# Designing a minibinder for the Arg-Phe-Pro strand of protocadherin gamma-A7

A phenylalanine flanked by an arginine and a proline marks this site on a cadherin domain of human protocadherin gamma-A7. It offers a binder an aromatic surface with exposed strand backbone beside it.

Target sequence: LTEEINVKIMENTAPGVRFPLSEAGDPDVGTNSLQSYQLSPNRHFSLAVQSGDDETKYPELVLERVLDREEERVHHLVLTASDGGDPPRSSTAHIQVTVVDVNDHTPVF

Starting minibinder, 87 residues: DYYYDSVRSFRVRDYDGRYRDVTLYLDRDGRIVAARIDRGRIYPVRVYRYDDYVNIYFLDDDGYIVYQVALDRNGNPIMMAAYFRRR

Predicted structure:
């Protein structure tokens, strides 16, 4: 896992949009290495695990509630990944989601 | 490096509120195989379709995601995000 992940997201992003948290090139992302991911408690994001085209699996944030920059400008989350070893090894990543103001509007083309 | 049959372009607001021109390169089956922002480099992409939108992930030379562009089912841009990784 990357130790710190910073994502900037517009506040008008629709719920259901997913945001990758790891990249496909991490050698520990294989199915025989990683057994679980946990996301810290929060009201706006849930965790999903996506399979890539090349057998790689990686965690994604799923936006569950509309973001409101006036309520919370930065969301601090912690992702924990654990393998299935004996003893299990784990690592954590800190996720900072910055909510960016929408000026705007209107769809654009 | 990329072979493509057609292109599609649109403007999307990026994460700092500016509009960027995005060009998608499509193969003859309509699959998106590469993309570019403004007049910058051409990126390989990874595309995921969901029930009501599509995420297009732009990959750097190491395979890390550096940008994300989401489109609705009609092909209209929904959002753009940028990613930073710790080195």
């Amino acid at each position: 896992l990357t130790e710190e992940i910073n994502v900037k997201i517009m506040e008008n992003t629709a719920p259901g949009v997913r945001f990758p948290l790891s990249e496909a090139g991490d050698p520990d992302v294989g199915t025989n290495s990683l057994q679980s991911y946990q996301l810290s408690p929060n009201r706006h994001f849930s965790l999903a695990v996506q399979s890539g085209d090349d057998e790689t699996k990686y965690p994604e944030l799923v936006l569950e509630r509309v973001l409101d920059r006036e309520e919370e400008r930065v969301h601090h989350l912690v992702l924990t990944a654990s393998d299935g070893g004996d003893p299990p090894r784990s690592s954590t990543a800190h996720i900072q989601v910055t909510v960016v103001d929408v000026n705007d509007h209107t769809p654009v083309f | 490096d990329y072979y493509y049959d057609s292109v599609r372009s649109f403007r999307v607001r990026d994460y700092d509120g500016r509009y960027r021109d995005v060009t998608l390169y499509l193969d003859r089956d309509g699959r998106i195989v590469a993309a570019r922002i403004d007049r910058g480099r051409i990126y390989p992409v990874r595309v995921y379709r969901y029930d009501d939108y599509v995420n297009i992930y732009f990959l750097d030379d190491d395979g890390y995601i550096v940008y994300q562009v989401a489109l609705d089912r009609n092909g209209n841009p929904i959002m753009m995000a940028a990613y930073f990784r710790r080195r």

The starting binder's Tyr53, Asn55 and Gln68 hydrogen-bonded to the backbone of target Arg18. Its Met79 lay against target Phe19, while its Tyr57, Ile65 and Tyr83 gathered around target Pro20.

All structures and binding outcomes here were computed, and none was measured. Each step made substitutions in the best binder so far, the template, and was compared with it.

## 1. Arg13Glu/Tyr15Asn

Arg13Glu/Tyr15Asn ranked worse, and the starting design remained the template. Binder Arg13 had only grazed the target, while binder Tyr15 had rested on target Lys8. Asparagine offers less surface to lysine's hydrocarbon stem, a possible cost, but the variant had no reliable pose to check this against.

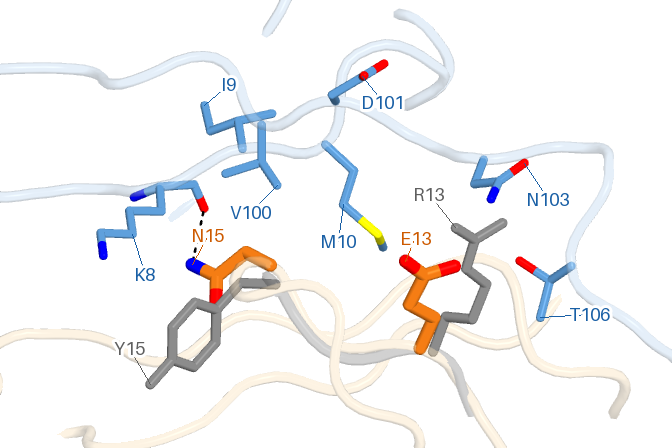
Tyr15Asn and Arg13Glu near target Lys8, Met10 and Asn103, with old side chains gray, new ones orange and target residues blue. Dashes in these pictures mark polar contacts in a single prediction; the discussion ignores those that don't recur across predictions.

## 2. Ile65Phe/Ala82Ser

Ile65Phe/Ala82Ser left predicted affinity about the same and was not kept. Binder Phe65 covered target Pro20 as isoleucine had, so either hydrophobic shape seemed acceptable. Binder residue 82, previously in faint contact, made a backbone hydrogen bond with target Lys8, which does not involve serine's hydroxyl.

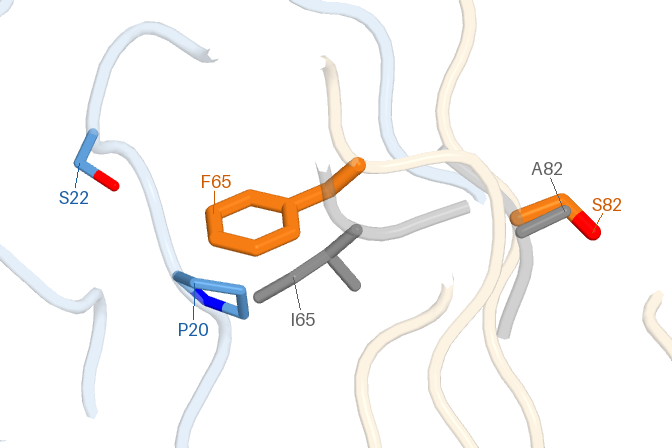
Ile65Phe and Ala82Ser, shown with target Pro20 and Ser22.

## 3. Tyr15His/Tyr48Gln

Tyr15His/Tyr48Gln came out far ahead in the prediction and became the template. Binder His15 kept a ring against target Lys8. Binder Tyr48 had packed against target Gln50, Gly52 and Tyr58; the slimmer glutamine stayed on Gln50 and hydrogen-bonded to Tyr58.

Elsewhere, binder Met79 reached target Thr13, while binder Tyr53 left target Val17 and binder Tyr57 lost its bond to target Glu60. Glutamine's new bond may have helped, but neither substitution was tested alone.

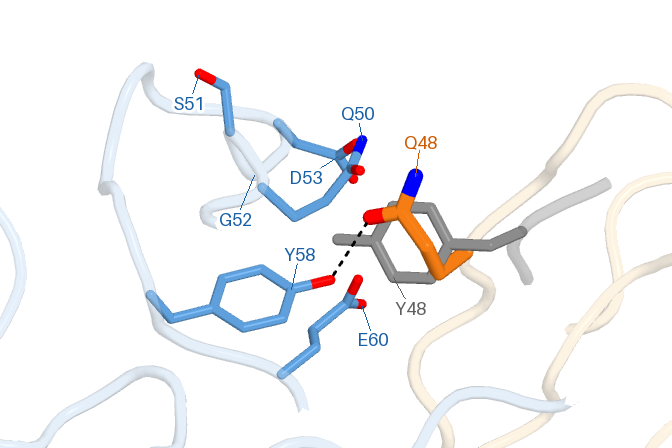
Tyr48Gln beside target Gln50, Gly52 and Tyr58.

## 4. Gln48Arg/Tyr50Arg

Predicted affinity was far lower with Gln48Arg/Tyr50Arg, so the template stood. Binder Arg48 gave up glutamine's contacts and merely brushed target Tyr58. Binder Tyr50 had lain on target Arg18 and hydrogen-bonded to target Glu60. Its replacement formed a salt bridge with Glu60 but brought positive charge close to Arg18. A neutral ring plausibly suits this mixed-charge patch better.

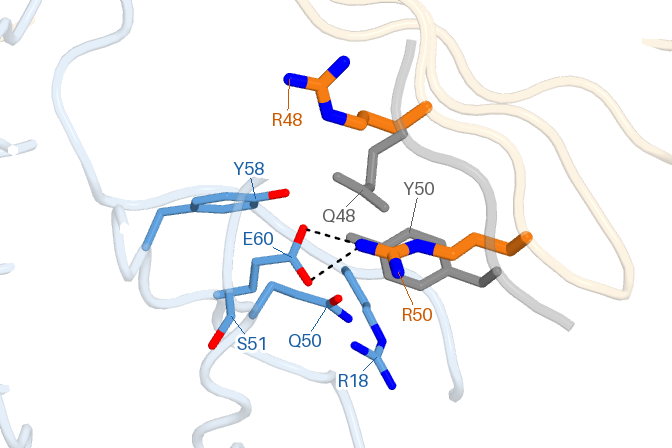
Tyr50Arg and Gln48Arg among target Arg18, Gln50, Tyr58 and Glu60.

## 5. Arg13Glu/Phe84Asp

Arg13Glu/Phe84Asp ranked level with the template and was set aside. Binder residue 13 touched target Met10 with either charge. Binder Asp84 lost the ring's packing on target Asn6 and Lys8 but kept the backbone hydrogen bond with Asn6, suggesting that the main chain mattered more there.

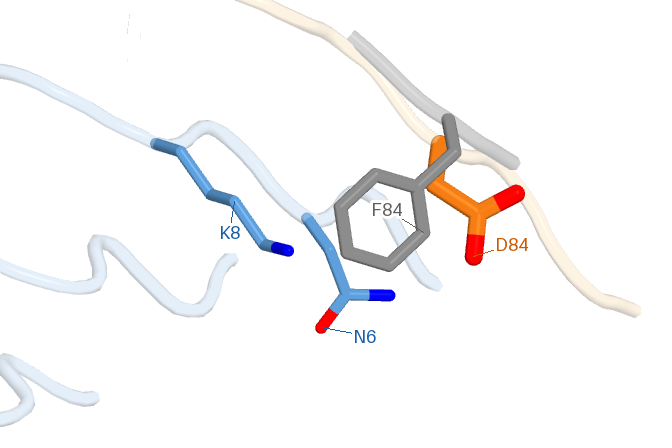
Phe84Asp next to target Asn6 and Lys8.

## 6. Asn55Gln/Ala81Ser

Asn55Gln/Ala81Ser ranked far worse and was dropped. No dependable pose emerged. Binder Asn55 had hydrogen-bonded to the backbone of target Arg18, and an extra methylene could have misplaced its amide. Binder Ala81 had sat lightly by target Val7, Ile9 and Phe19, a greasy setting for a hydroxyl. Either could have been responsible.

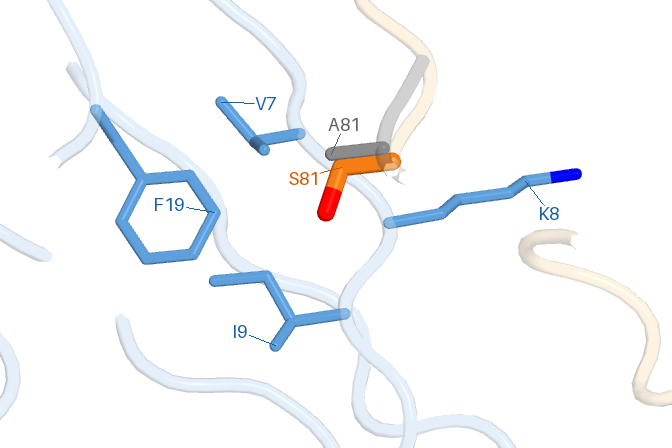
Ala81Ser near target Val7, Lys8, Ile9 and Phe19.

## 7. Tyr50Ala/Arg86Phe

Tyr50Ala/Arg86Phe fell far behind in the prediction, leaving the template unchanged. Alanine removed the binder ring that had spanned target Arg18 and Glu60, and phenylalanine could not replace binder Arg86's salt bridge with target Glu4. The resulting pose was too uncertain to say which loss mattered more.

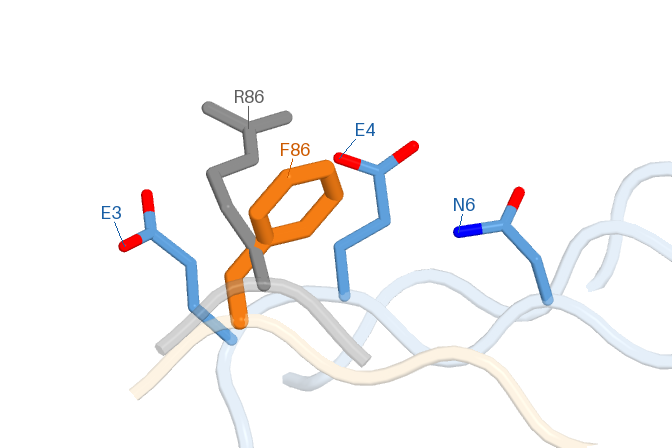
Arg86Phe beside target Glu3, Glu4 and Asn6.

## 8. Met79Glu/Tyr83Ala

Met79Glu/Tyr83Ala had far lower predicted affinity and was discarded. Binder Met79 had contacted target Thr13, Val17 and Phe19, and binder Tyr83 had covered target Val7 and Pro20. The variant could not be placed reliably. Putting a charge on that largely nonpolar surface and removing the ring were both plausible costs.

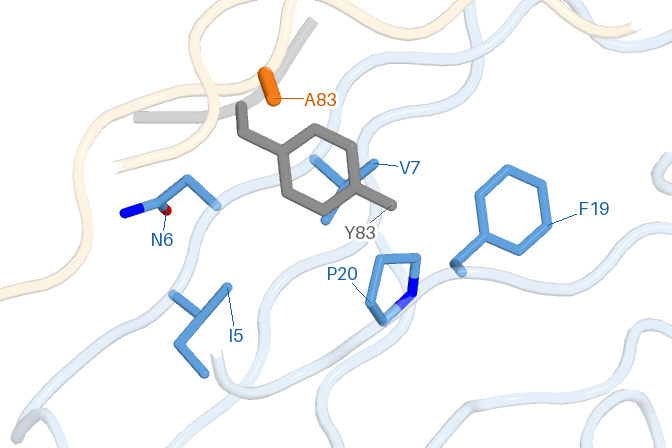
Tyr83Ala laid onto the earlier design's pose, near target Val7, Phe19 and Pro20.

## 9. Asp14Ile/Ile65His

Asp14Ile/Ile65His ranked far worse and was not adopted. Binder Asp14 had hardly reached target Met10, whereas binder Ile65 had packed against target Pro20. Since phenylalanine had fitted there, histidine's polarity was a likelier problem than its ring. Without a trustworthy pose, Asp14Ile also remained a suspect.

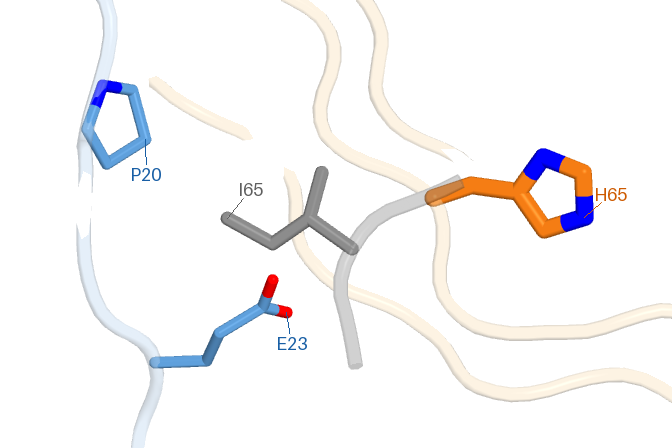
Ile65His laid onto the earlier design's pose, beside target Pro20 and Glu23.

## 10. Arg13Glu/Met79Gly

Arg13Glu/Met79Gly raised predicted affinity and became the new template. Glycine gave up binder Met79's packing on target Thr13, Val17 and Phe19, retaining only a slight touch on Thr13, and the pose shifted. Binder residue 13 traded its contact with target Met10 for a backbone hydrogen bond to target Asn12.

Binder Val12 now met Met10, and binder Asp14 lay against target Asp101 despite their like charges. Binder His15 left target Lys8, and binder Gln48 lost target Gln50 and Tyr58. Removing methionine's bulk may have let the binder settle differently, although Met79Gly was never tested alone.

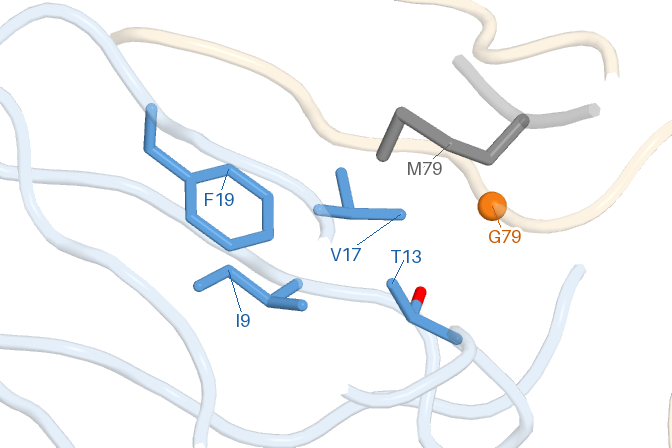
Met79Gly near target Ile9, Thr13, Val17 and Phe19.

## 11. His15Pro/Met80Gln

With His15Pro/Met80Gln, the design came out far behind in the prediction, and the template was retained. Binder His15 had rested on target Asn12. Binder Met80 had both paired with the backbone of target Met10 and packed against it. Proline may have distorted the loop, or glutamine weakened the nonpolar contact; no convincing pose was available to decide.

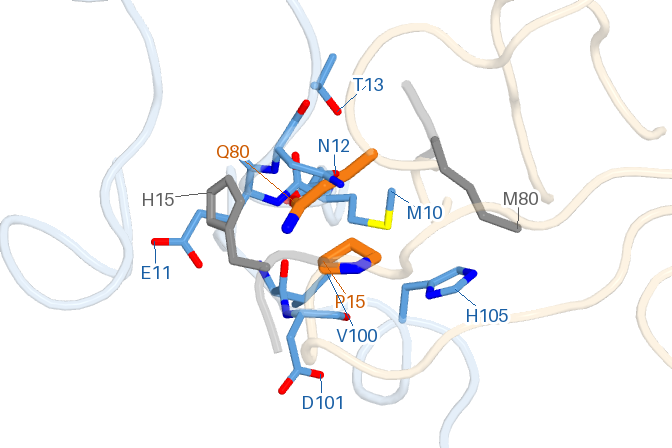
Met80Gln and His15Pro laid onto the earlier design's pose, near target Met10, Asn12 and His105.

## 12. Arg18Lys/Tyr57Asn

Arg18Lys/Tyr57Asn made little difference to predicted affinity and was not carried forward. Binder Lys18 preserved arginine's salt bridge with target Asp101 and its packing on target Asn103, so either cation seemed to serve.

Binder Asn57 lost tyrosine's hold on target Pro20, and binder Gln68 left target Phe19. A new hydrogen bond from binder Tyr83 to the Pro20 backbone may have compensated.

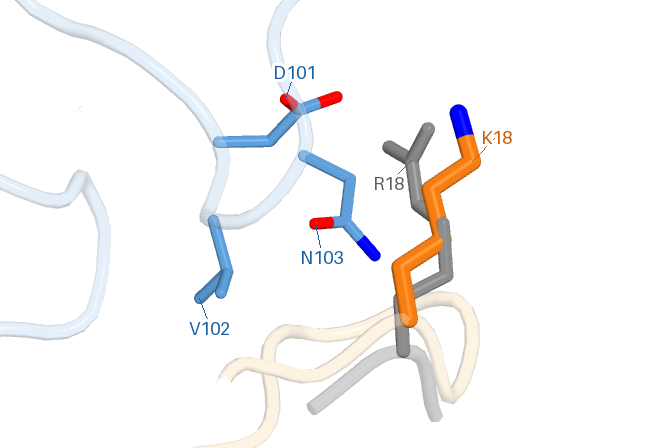
Arg18Lys beside target Asp101, Val102 and Asn103.

## 13. Arg20Gln/Phe84Ser

Arg20Gln/Phe84Ser ranked about the same, so the template stayed. Binder Arg20 had hydrogen-bonded to the backbone of target Val102; glutamine bonded to target His105 instead, still packing on Val102. Binder Ser84 lost contact with target Lys8 but, like aspartate earlier, kept the backbone bond with target Asn6.

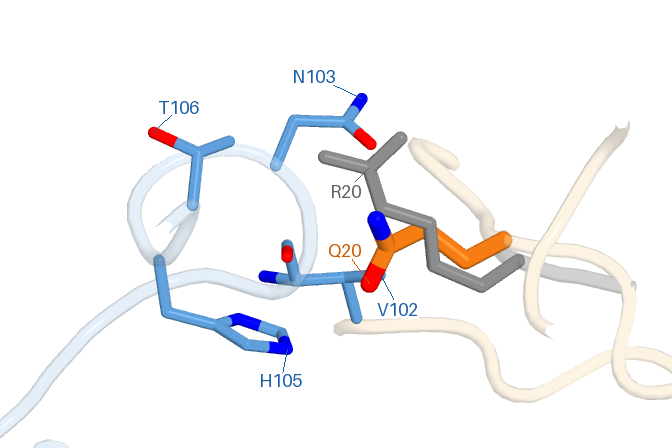
Arg20Gln near target Val102 and His105.

## 14. Ile78Asp/Ala82Ser

Predicted affinity dropped sharply with Ile78Asp/Ala82Ser, which yielded no reliable pose and was rejected. In the template, binder residues 78 and 82 made backbone hydrogen bonds with target Ala14 and Lys8, respectively, and binder Ile78 packed against target Val17.

A carboxylate beside that valine seemed the likelier cause, since Ala82Ser had been tolerated in step 2. That was before the pose shifted, however, so serine could not be cleared.

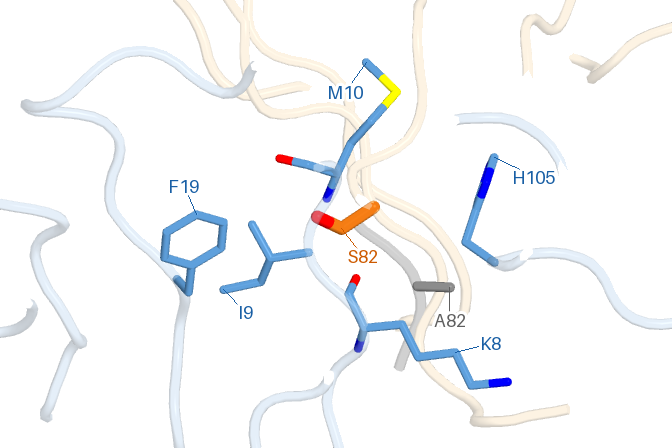
Ala82Ser laid onto the earlier design's pose, near target Lys8, Met10 and His105.

## 15. Asp14Ala/Phe84Ile

Asp14Ala/Phe84Ile finished even in the prediction and was not kept. Binder Ala14 removed the like-charge contact with target Asp101 while still touching target Val102, suggesting that the repulsion had cost little. Binder Ile84 kept the backbone bond with target Asn6 and packed against both Asn6 and Lys8.

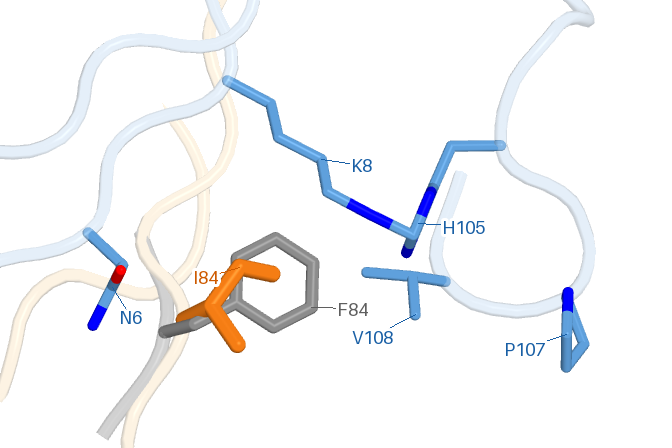
Phe84Ile among target Asn6, Lys8, His105 and Pro107.

## 16. Tyr19Thr/Phe84Ile

Tyr19Thr/Phe84Ile also ranked alongside the template without replacing it. Binder Tyr19 had only skimmed target Val102 and Asn103, and threonine skimmed Val102, so there was probably little to lose. Binder Ile84 again preserved the backbone bond with target Asn6 and packed on Asn6 and Lys8.

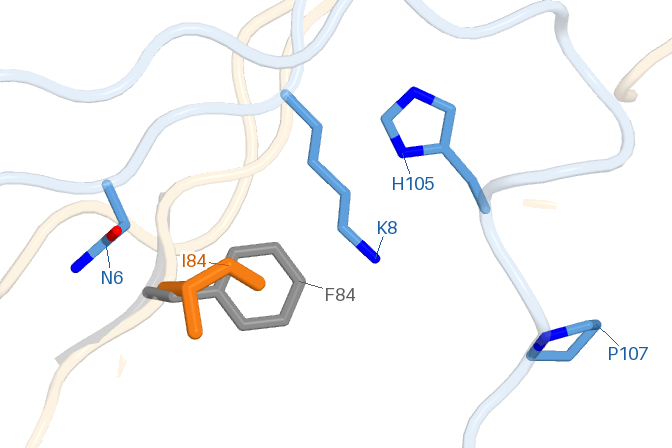
Phe84Ile, shown with target Asn6, Lys8 and Pro107.

## What this target wants from a binder

The best design came from step 10 and carried Arg13Glu/Tyr15His/Tyr48Gln/Met79Gly. It ranked far better than the start, with a confidently predicted interface.

Final sequence: DYYYDSVRSFRVEDHDGRYRDVTLYLDRDGRIVAARIDRGRIYPVRVQRYDDYVNIYFLDDDGYIVYQVALDRNGNPIGMAAYFRRR

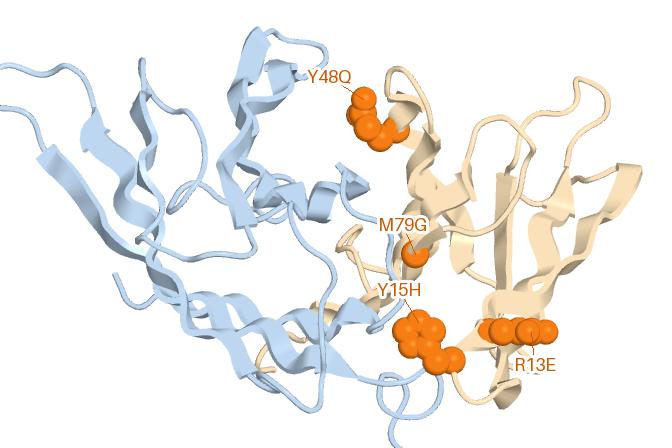
The whole final complex, with the target pale blue, the binder pale orange and side chains that differ from the start as orange spheres.

The predictions favored a binder strand whose residues 78, 80, 82 and 84 paired through their backbone with target Ala14, Met10, Lys8 and Asn6. Its side chains supplied nonpolar cover: Ile78 on target Val17, Met80 on target Met10, a small Ala81 on target Ile9 and Phe19, and Tyr83 on target Val7 and Pro20. Glycine served at binder position 79, while position 84 accepted aromatic, aliphatic, polar and acidic residues.

Around that strand, the favored design used binder Tyr53, Asn55 and Gln68 to hydrogen-bond to the backbone of target Arg18. It had a neutral Tyr50 between target Arg18 and Glu60, and a hydrophobic residue 65 on target Pro20. Positive charges at binder positions 18, 85 and 86 met target Asp101, Glu23 and Glu4.

The predictions disfavored acids at binder positions 78 and 79, greater polarity at 65, 80 and 81, loss of the rings at 50 and 83, arginine at 48, a longer amide at 55, and asparagine or proline at 15. Each warning came from paired substitutions, so the individual blame remains an inference.